A tryptophan, set in a helix among aromatic and aliphatic neighbours, marks the binding site on this peptidylprolyl isomerase from Aspergillaceae. The surrounding loops carry both charged and hydrophobic side chains.

Target sequence: MGVTKQTISPGNGTDFPNPGSMCAIDYTGALYDPSRADNHFMGKEFDSSRSRGPLEVNIGIGKVIKGWDQGVLQMSLGERAILTISSDSAYGQRGFAGLIPAHSDLVFDCHLVSIDGKSI

The binder is a nanobody of 118 residues, with the starting sequence: QVQLVESGGGLVQAGGSLRLSCVVSGSVSSSSVMGWYRQAPGKQRELVAAISADGRTNYVDSVKGRFTISKDNAKKTVYLQMNSLKPEDTADYFCNLGSLLILEEPVWGQGTQVTVSS

The two are predicted to dock like this:
């Protein structure tokens, strides 16, 4: 199934990450909840960057979960988007320490703050 | 070069309590999750409890209401308070450091034995 992206606020439409780009991303991650259409299907929150500042990570080369690699590559600089990620592109059958149950689909609210040091 | 050192295990009678400690040395990545796992003889290592960087917790059903995971960031220490212990809680208990989002190999401590006698 993979990842779908819904743009909330457009980026500059011209600068996109390449595989290996160092991206800074502000995010909130939640379990998918089909009853929360009012909030992009975001259910129980399991992680957020808001207390730590944007996560800096290389995208597209397997350093993050597959759904992030695929979804962030489709975002342009400054874009805010909802990434809905199927469990097979996230933590699959194992989940993660019970904080993310087995077979969990995930929803991330992401803001691409910088690509290789460039920001808006 | 993160190291995890557990302590606090021992022999205790059923119904008793123990508090395990895990001291973290070195630097940890963002989105870290600390956890306690246990392994009884002849069994697979299983999750007991986990705590996220933001303090979100999870427990396996068999310990809910009896065990509490907590942390002290100033001391770089994660605790497992184990109350109302049962013989089936007998195991080696291991501290674990993992990372959400970032795909890194988890770090394990060497373990501390808990033996609960009837």

Every structure and outcome here is computed, and none is measured. Residues are numbered sequentially along each chain, without an antibody numbering scheme. Each design makes one or two swaps in the current lead, the best binder so far, within its recognition loops CDR1, CDR2 and CDR3.

The first swap, D54N, neutralizes a CDR2 aspartate that forms a salt bridge with target Arg52 and lies near the like charge of target Asp47. The variant is predicted to engage the target about as strongly as the starting binder, which remains the current lead. Asn54 hydrogen-bonds to the target's Arg52 and Ser48 backbone. These bonds and the relief of repulsion may offset the lost salt bridge.

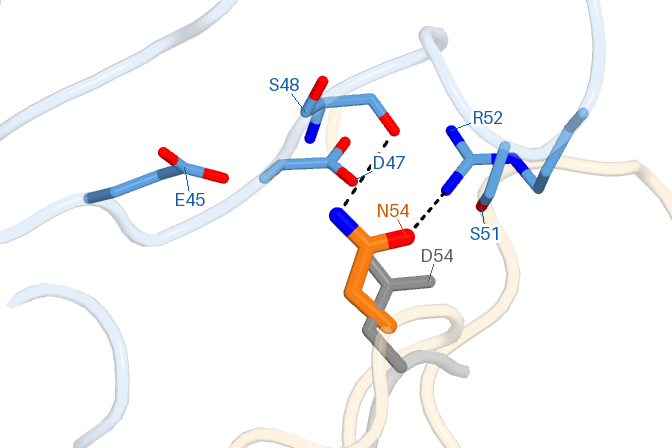
D54N beside target Asp47, Ser48 and Arg52, with the old side chain gray, the new one orange and target residues blue. Dashes in these pictures mark polar contacts in a single prediction; the text goes by what most predictions agree on, which may be fewer bonds.

S31R lengthens a CDR1 serine that only grazes target Tyr27, Asp47 and Arg52. Following the swap, the complex shows essentially unchanged predicted binding, and the serine stays. Arg31 hydrogen-bonds to target Tyr27 and rests against Tyr27, Arg52 and Leu55, but bringing two arginines together may cancel the benefit.

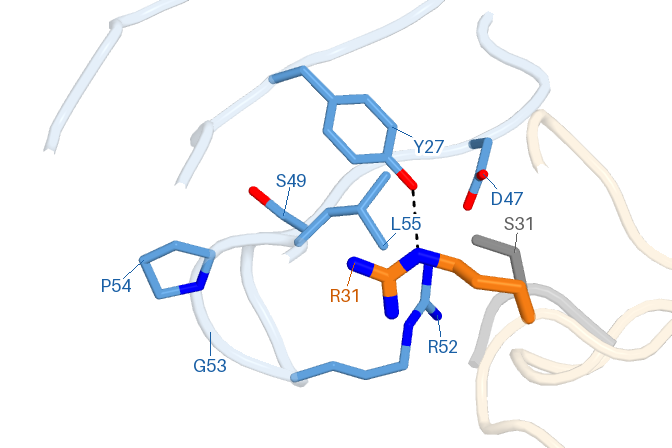
S31R with target Tyr27, Arg52 and Leu55.

S31D puts the opposite charge in place of the same lightly engaged serine. Here computed binding stays about where it was, and the swap is set aside. Asp31 meets target Leu55 without forming a salt bridge to Arg52, so its charge appears to go unused. Elsewhere, binder Leu100 reaches target Phe46 and takes over from its neighbour Leu101 a backbone hydrogen bond to target Tyr91.

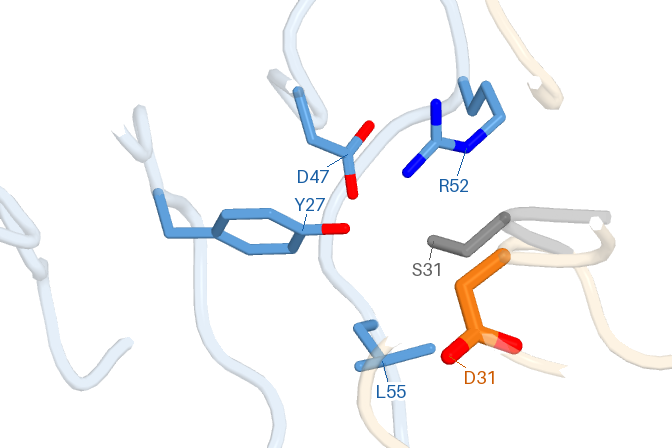
S31D with target Tyr27, Asp47, Arg52 and Leu55.

V33D/N58Y alters two residues facing one target loop. In CDR1, Val33 lies against target Phe96 and Leu99; in CDR2, Asn58 touches target Gly98 and Leu99 and hydrogen-bonds to the Ala97 backbone. This variant is predicted to bind far less strongly than the current lead and is dropped. No reliable arrangement of the complex emerges, so its contacts are unknown. A carboxylate against hydrophobic side chains is a plausible cause, although the tyrosine may contribute.

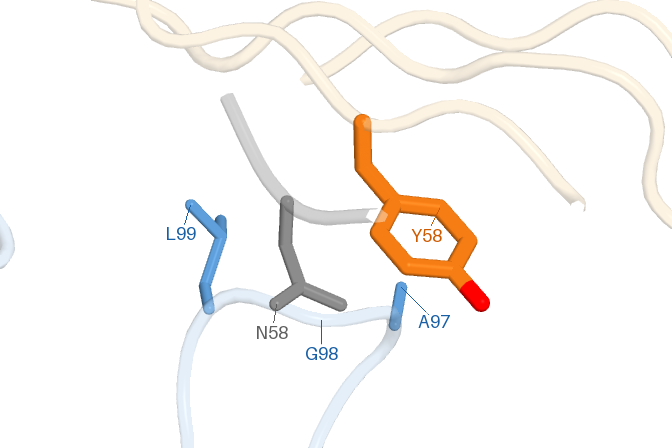
The N58Y half of the pair, with target Ala97, Gly98 and Leu99.

D54K reverses the charge of the binder aspartate paired with target Arg52. The modelled complex shows impaired binding, and the current lead stands. Lys54 instead pairs with target Glu45, close to the positive Arg50, while binder Arg56 gives up Glu45 and approaches target Lys44. Since asparagine is tolerated at position 54, the likely trouble is added positive charge in a basic neighbourhood, together with the loss of any bond to Arg52.

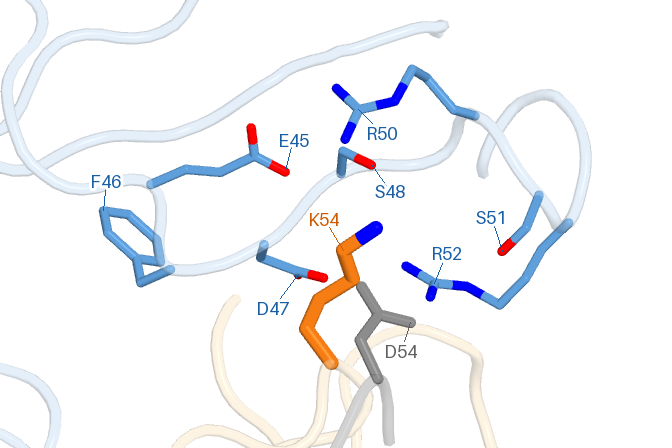
D54K with target Glu45, Asp47, Arg50 and Arg52.

S30Q extends a CDR1 serine at the fringe of target Arg52 and Leu55. With this swap, expected binding holds roughly level, so it is not retained. Gln30 leans on target Leu55 and hydrogen-bonds to the Glu56 backbone, while its own backbone bonds to Arg52. Such bonds may do little more than replace those made with water.

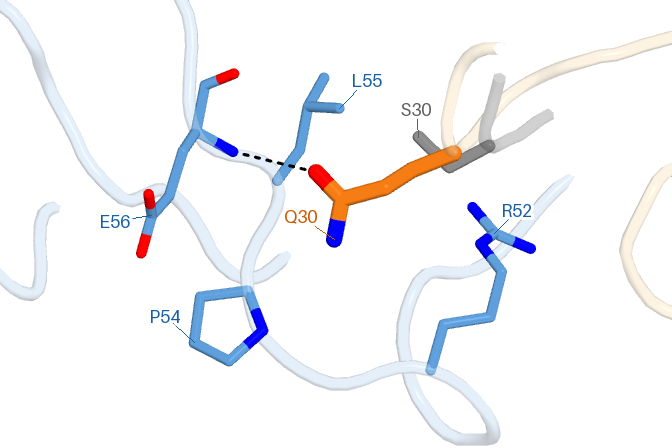
S30Q with target Arg52, Leu55 and Glu56.

G98E gives a side chain to a CDR3 glycine that scarcely reaches target Phe96. The variant is predicted to engage the target more strongly and becomes the current lead. Glu98 lies against Phe96 and forms a salt bridge with target Arg94, probably satisfying the ring with its methylene groups and the arginine with its charged tip. Binder Leu100 also gains the Phe46 contact and Tyr91 bond seen with S31D, where they bring no net benefit.

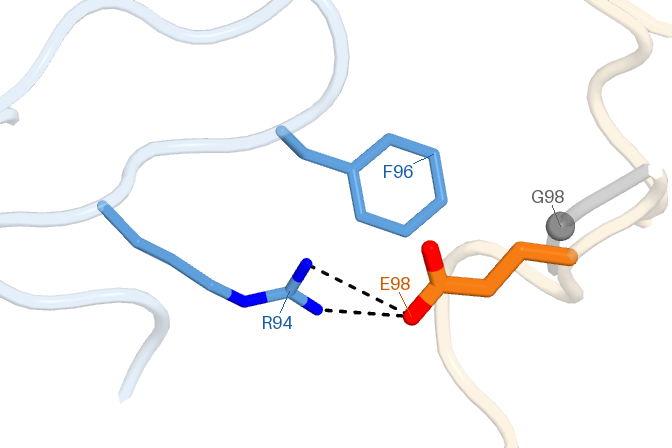
G98E with target Arg94 and Phe96.

R56K exchanges a CDR2 arginine that contacts target Glu45 and Phe46, holds Glu45 by both a salt bridge and a bond to its backbone, and sits near target Arg50. Afterwards the complex shows much the same computed binding, and the arginine is kept. Lys56 preserves the packing and salt bridge but loses the backbone bond and the close approach to Arg50, changes that may balance.

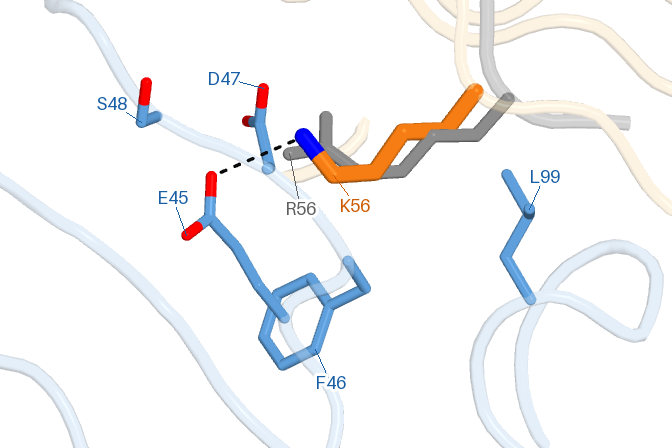
R56K with target Glu45 and Phe46.

N58V removes the binder amide that bonds to the backbone of target Ala97 and touches Gly98 and Leu99. For this swap, predicted binding hardly moves, leaving the current lead in place. Val58 contacts only target Gly98, which suggests that the asparagine's hydrogen bond is dispensable.

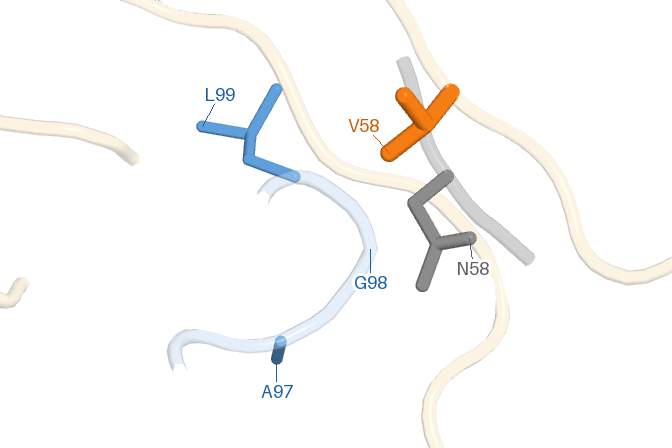
N58V with target Ala97, Gly98 and Leu99.

D54N/R56L removes two charges from CDR2. In the current lead, Asp54 pairs with target Arg52 and bonds to the Ser48 backbone near Asp47, while Arg56 engages target Glu45 and Phe46 near Arg50. The double variant is expected to bind more strongly and becomes the current lead, with G98E retained. Asn54 hydrogen-bonds to Ser48 and Arg52, and Leu56 rests on Phe46. Neutral residues may suit this patch of mixed charge because they keep useful contacts without repulsion. The earlier indifference to D54N points toward the leucine or the combination, but R56L is not tested alone.

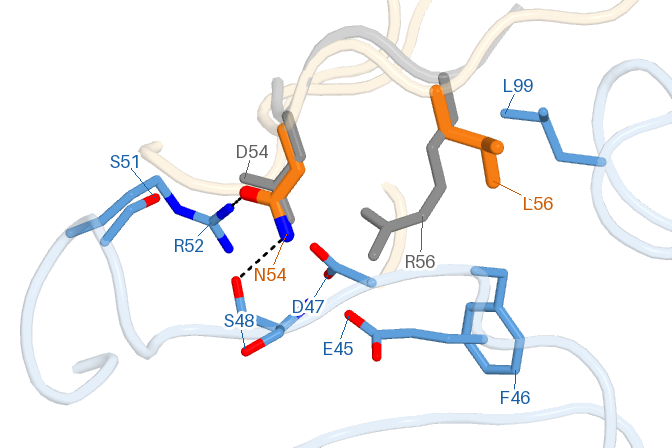
D54N/R56L with target Glu45, Phe46, Ser48 and Arg52.

S52N/E98L changes a CDR2 serine that skims target Phe46 and Leu99, along with the glutamate that meets target Arg94 and Phe96. Following these swaps, the complex shows weaker predicted binding, and neither is kept. Asn52 bonds to the Phe46 backbone, and Leu98 still touches Phe96 but cannot pair with Arg94. The missing salt bridge is a likely cost, though the swaps are not separated and binder Leu100 also loses its packing against target Tyr91.

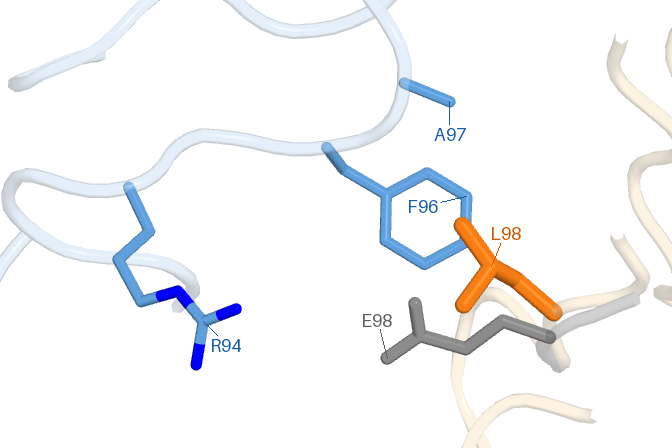
The E98L half of the pair, with target Arg94, Phe96 and Ala97.

S32A/L103N replaces a CDR1 serine with no lasting target contact and a CDR3 leucine that lies along target Lys63, Val64 and Ile65, bonded backbone to backbone with Lys63. In this case modelled binding stays about the same, and the pair is not adopted. Ala32 remains out of steady contact. Asn103 loses Ile65 but keeps the Lys63 bond and adds bonds to the target backbone at Gly62 and Val64, apparently trading hydrophobic contact for polar contact of similar worth.

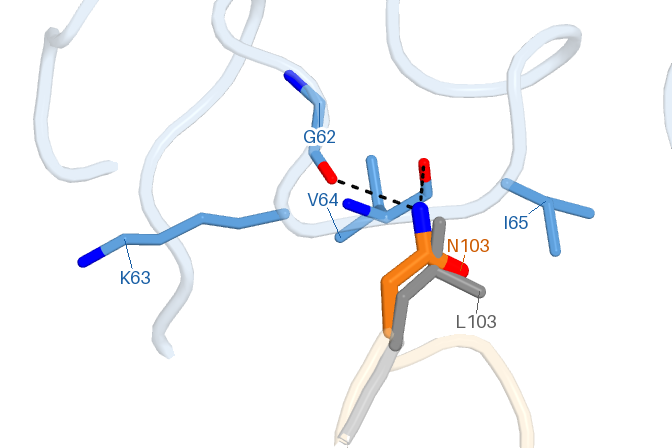
L103N with target Gly62, Lys63, Val64 and Ile65.

N58F puts a ring in place of the binder asparagine beside target Ala97, Gly98 and Leu99. The variant is computed to engage the target about as strongly as the current lead, which stands. Like valine, Phe58 touches only target Gly98. This tolerance of a ring casts further suspicion on V33D in the earlier V33D/N58Y design.

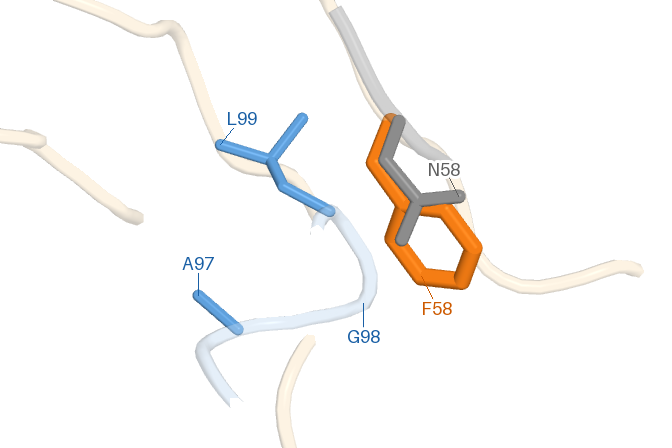
N58F with target Ala97, Gly98 and Leu99.

A53V/L101T enlarges a CDR2 alanine that touches target Arg52 and shortens a CDR3 leucine. That leucine sits among target Tyr27, Leu55, Ile65, Phe108 and the site's tryptophan, Trp68, and shares a backbone hydrogen bond with Ile65. The resulting complex shows severely impaired predicted binding, and the design is discarded. Val53 still touches Arg52. Thr101 bonds to Tyr27 and contacts Leu55 and Trp68, but loses Ile65 and Phe108. A small polar residue probably underfills this hydrophobic pocket, although a cost from A53V cannot be excluded.

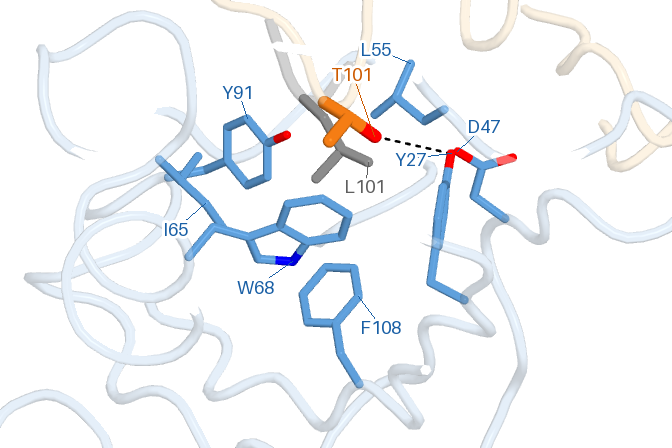
L101T with target Tyr27, Leu55, Ile65, Trp68 and Phe108.

E98N/S99T alters adjacent CDR3 residues, the glutamate on target Arg94 and Phe96 and a serine that just brushes Phe96. With this pair, expected binding gets worse, and the current lead is unchanged. Asn98 contacts target Phe96 and Ala97, Thr99 remains marginal, and binder Leu47 and Asn58 lose contacts with the same target loop. A decline again accompanies loss of the Arg94 salt bridge, which supports a role for it without isolating it.

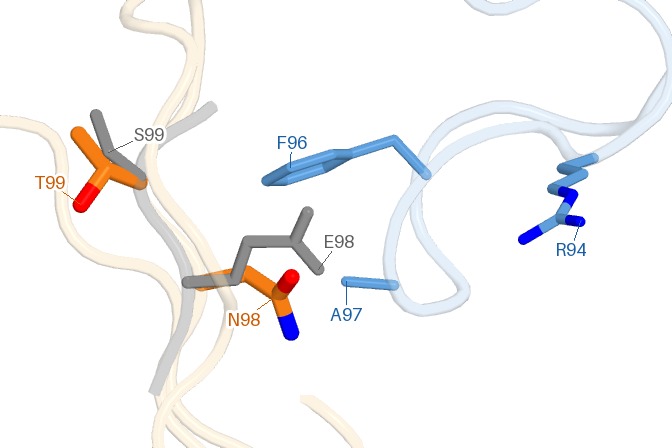
E98N/S99T with target Arg94, Phe96 and Ala97.

S31T adds a methyl group to the CDR1 serine lying loosely by target Tyr27, Asp47 and Arg52. The variant is predicted to bind more strongly and becomes the current lead. Thr31 meets target Leu55 as binder Leu101 leaves it; Leu101 recovers the bond to target Tyr91 from Leu100, and binder Asn54 gains one to target Ser51. Arginine and aspartate also reach Leu55 without benefit, so that contact alone is no explanation. A compact, uncharged side chain may fit better, though the charged ones were tried in an earlier binder.

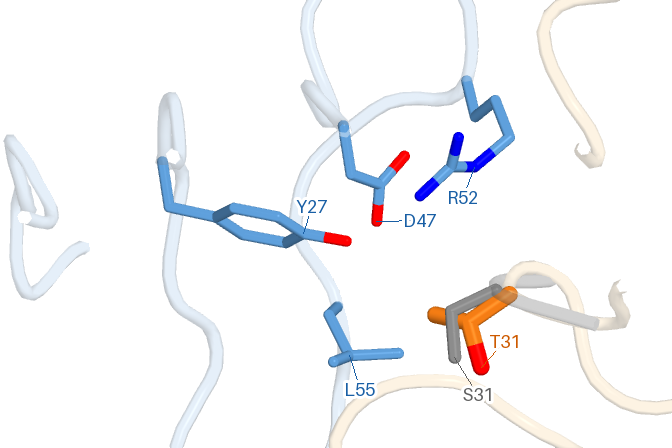
S31T with target Tyr27, Asp47, Arg52 and Leu55.

S99T/I102Y changes the CDR3 serine at the edge of target Phe96 and an isoleucine resting on target Val57. Following these swaps, the modelled complex shows much weaker binding, and both are rejected. Thr99 still makes little contact, while Tyr102 touches target Leu55 and Val57 and bonds to the Glu56 backbone. Binder Asn58 loses target Leu99, but the contacts do not account for so large a decline. Either swap might strain the CDR3 loop.

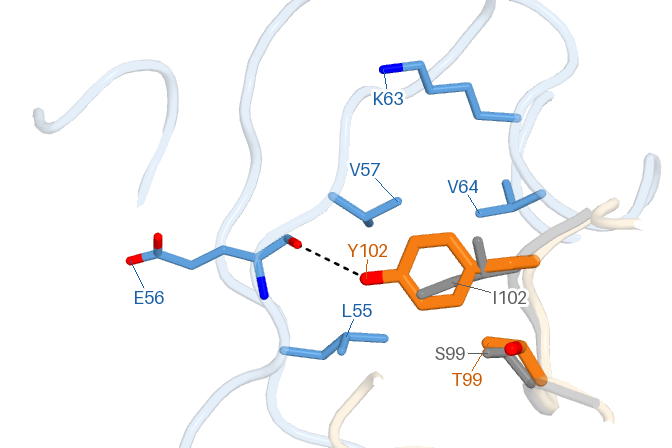
S99T/I102Y with target Leu55, Glu56 and Val57.

The best design overall carries S31T/D54N/R56L/G98E. It is predicted to bind far better than the starting nanobody, and its interface is modelled with confidence.

Final sequence: QVQLVESGGGLVQAGGSLRLSCVVSGSVSSTSVMGWYRQAPGKQRELVAAISANGLTNYVDSVKGRFTISKDNAKKTVYLQMNSLKPEDTADYFCNLESLLILEEPVWGQGTQVTVSS

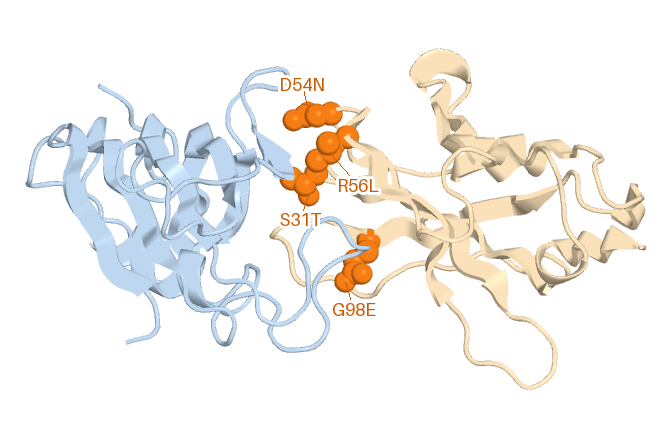
The whole final complex, with the target pale blue, the binder pale orange and the side chains that differ from the start as orange spheres.

For this target, the predictions favor a hydrophobic core supplied by CDR3. Binder Leu101 occupies the pocket of target Tyr27, Ile65, Trp68 and Phe108, while Leu100 lies against target Phe46, Tyr91 and Phe96. Backbone hydrogen bonds from binder positions 101 and 103 tie the loop to target Ile65 and Lys63, and binder Val33 covers target Phe96 and Leu99. Around this core, the favored binder has glutamate at 98 to pair with target Arg94, threonine at 31 against target Leu55, and the neutral combination of asparagine at 54 and leucine at 56, facing target Arg52 and Phe46 respectively.

Binder positions 30, 32, 58 and 103 tolerate the alternatives tried, and extra hydrogen bonds alone are no assurance of a predicted gain. The predictions disfavor lysine at 54. On the less certain evidence of paired swaps, they also argue against a charge at 33, a small polar residue at 101, removal of the glutamate at 98, and threonine at 99 combined with tyrosine at 102.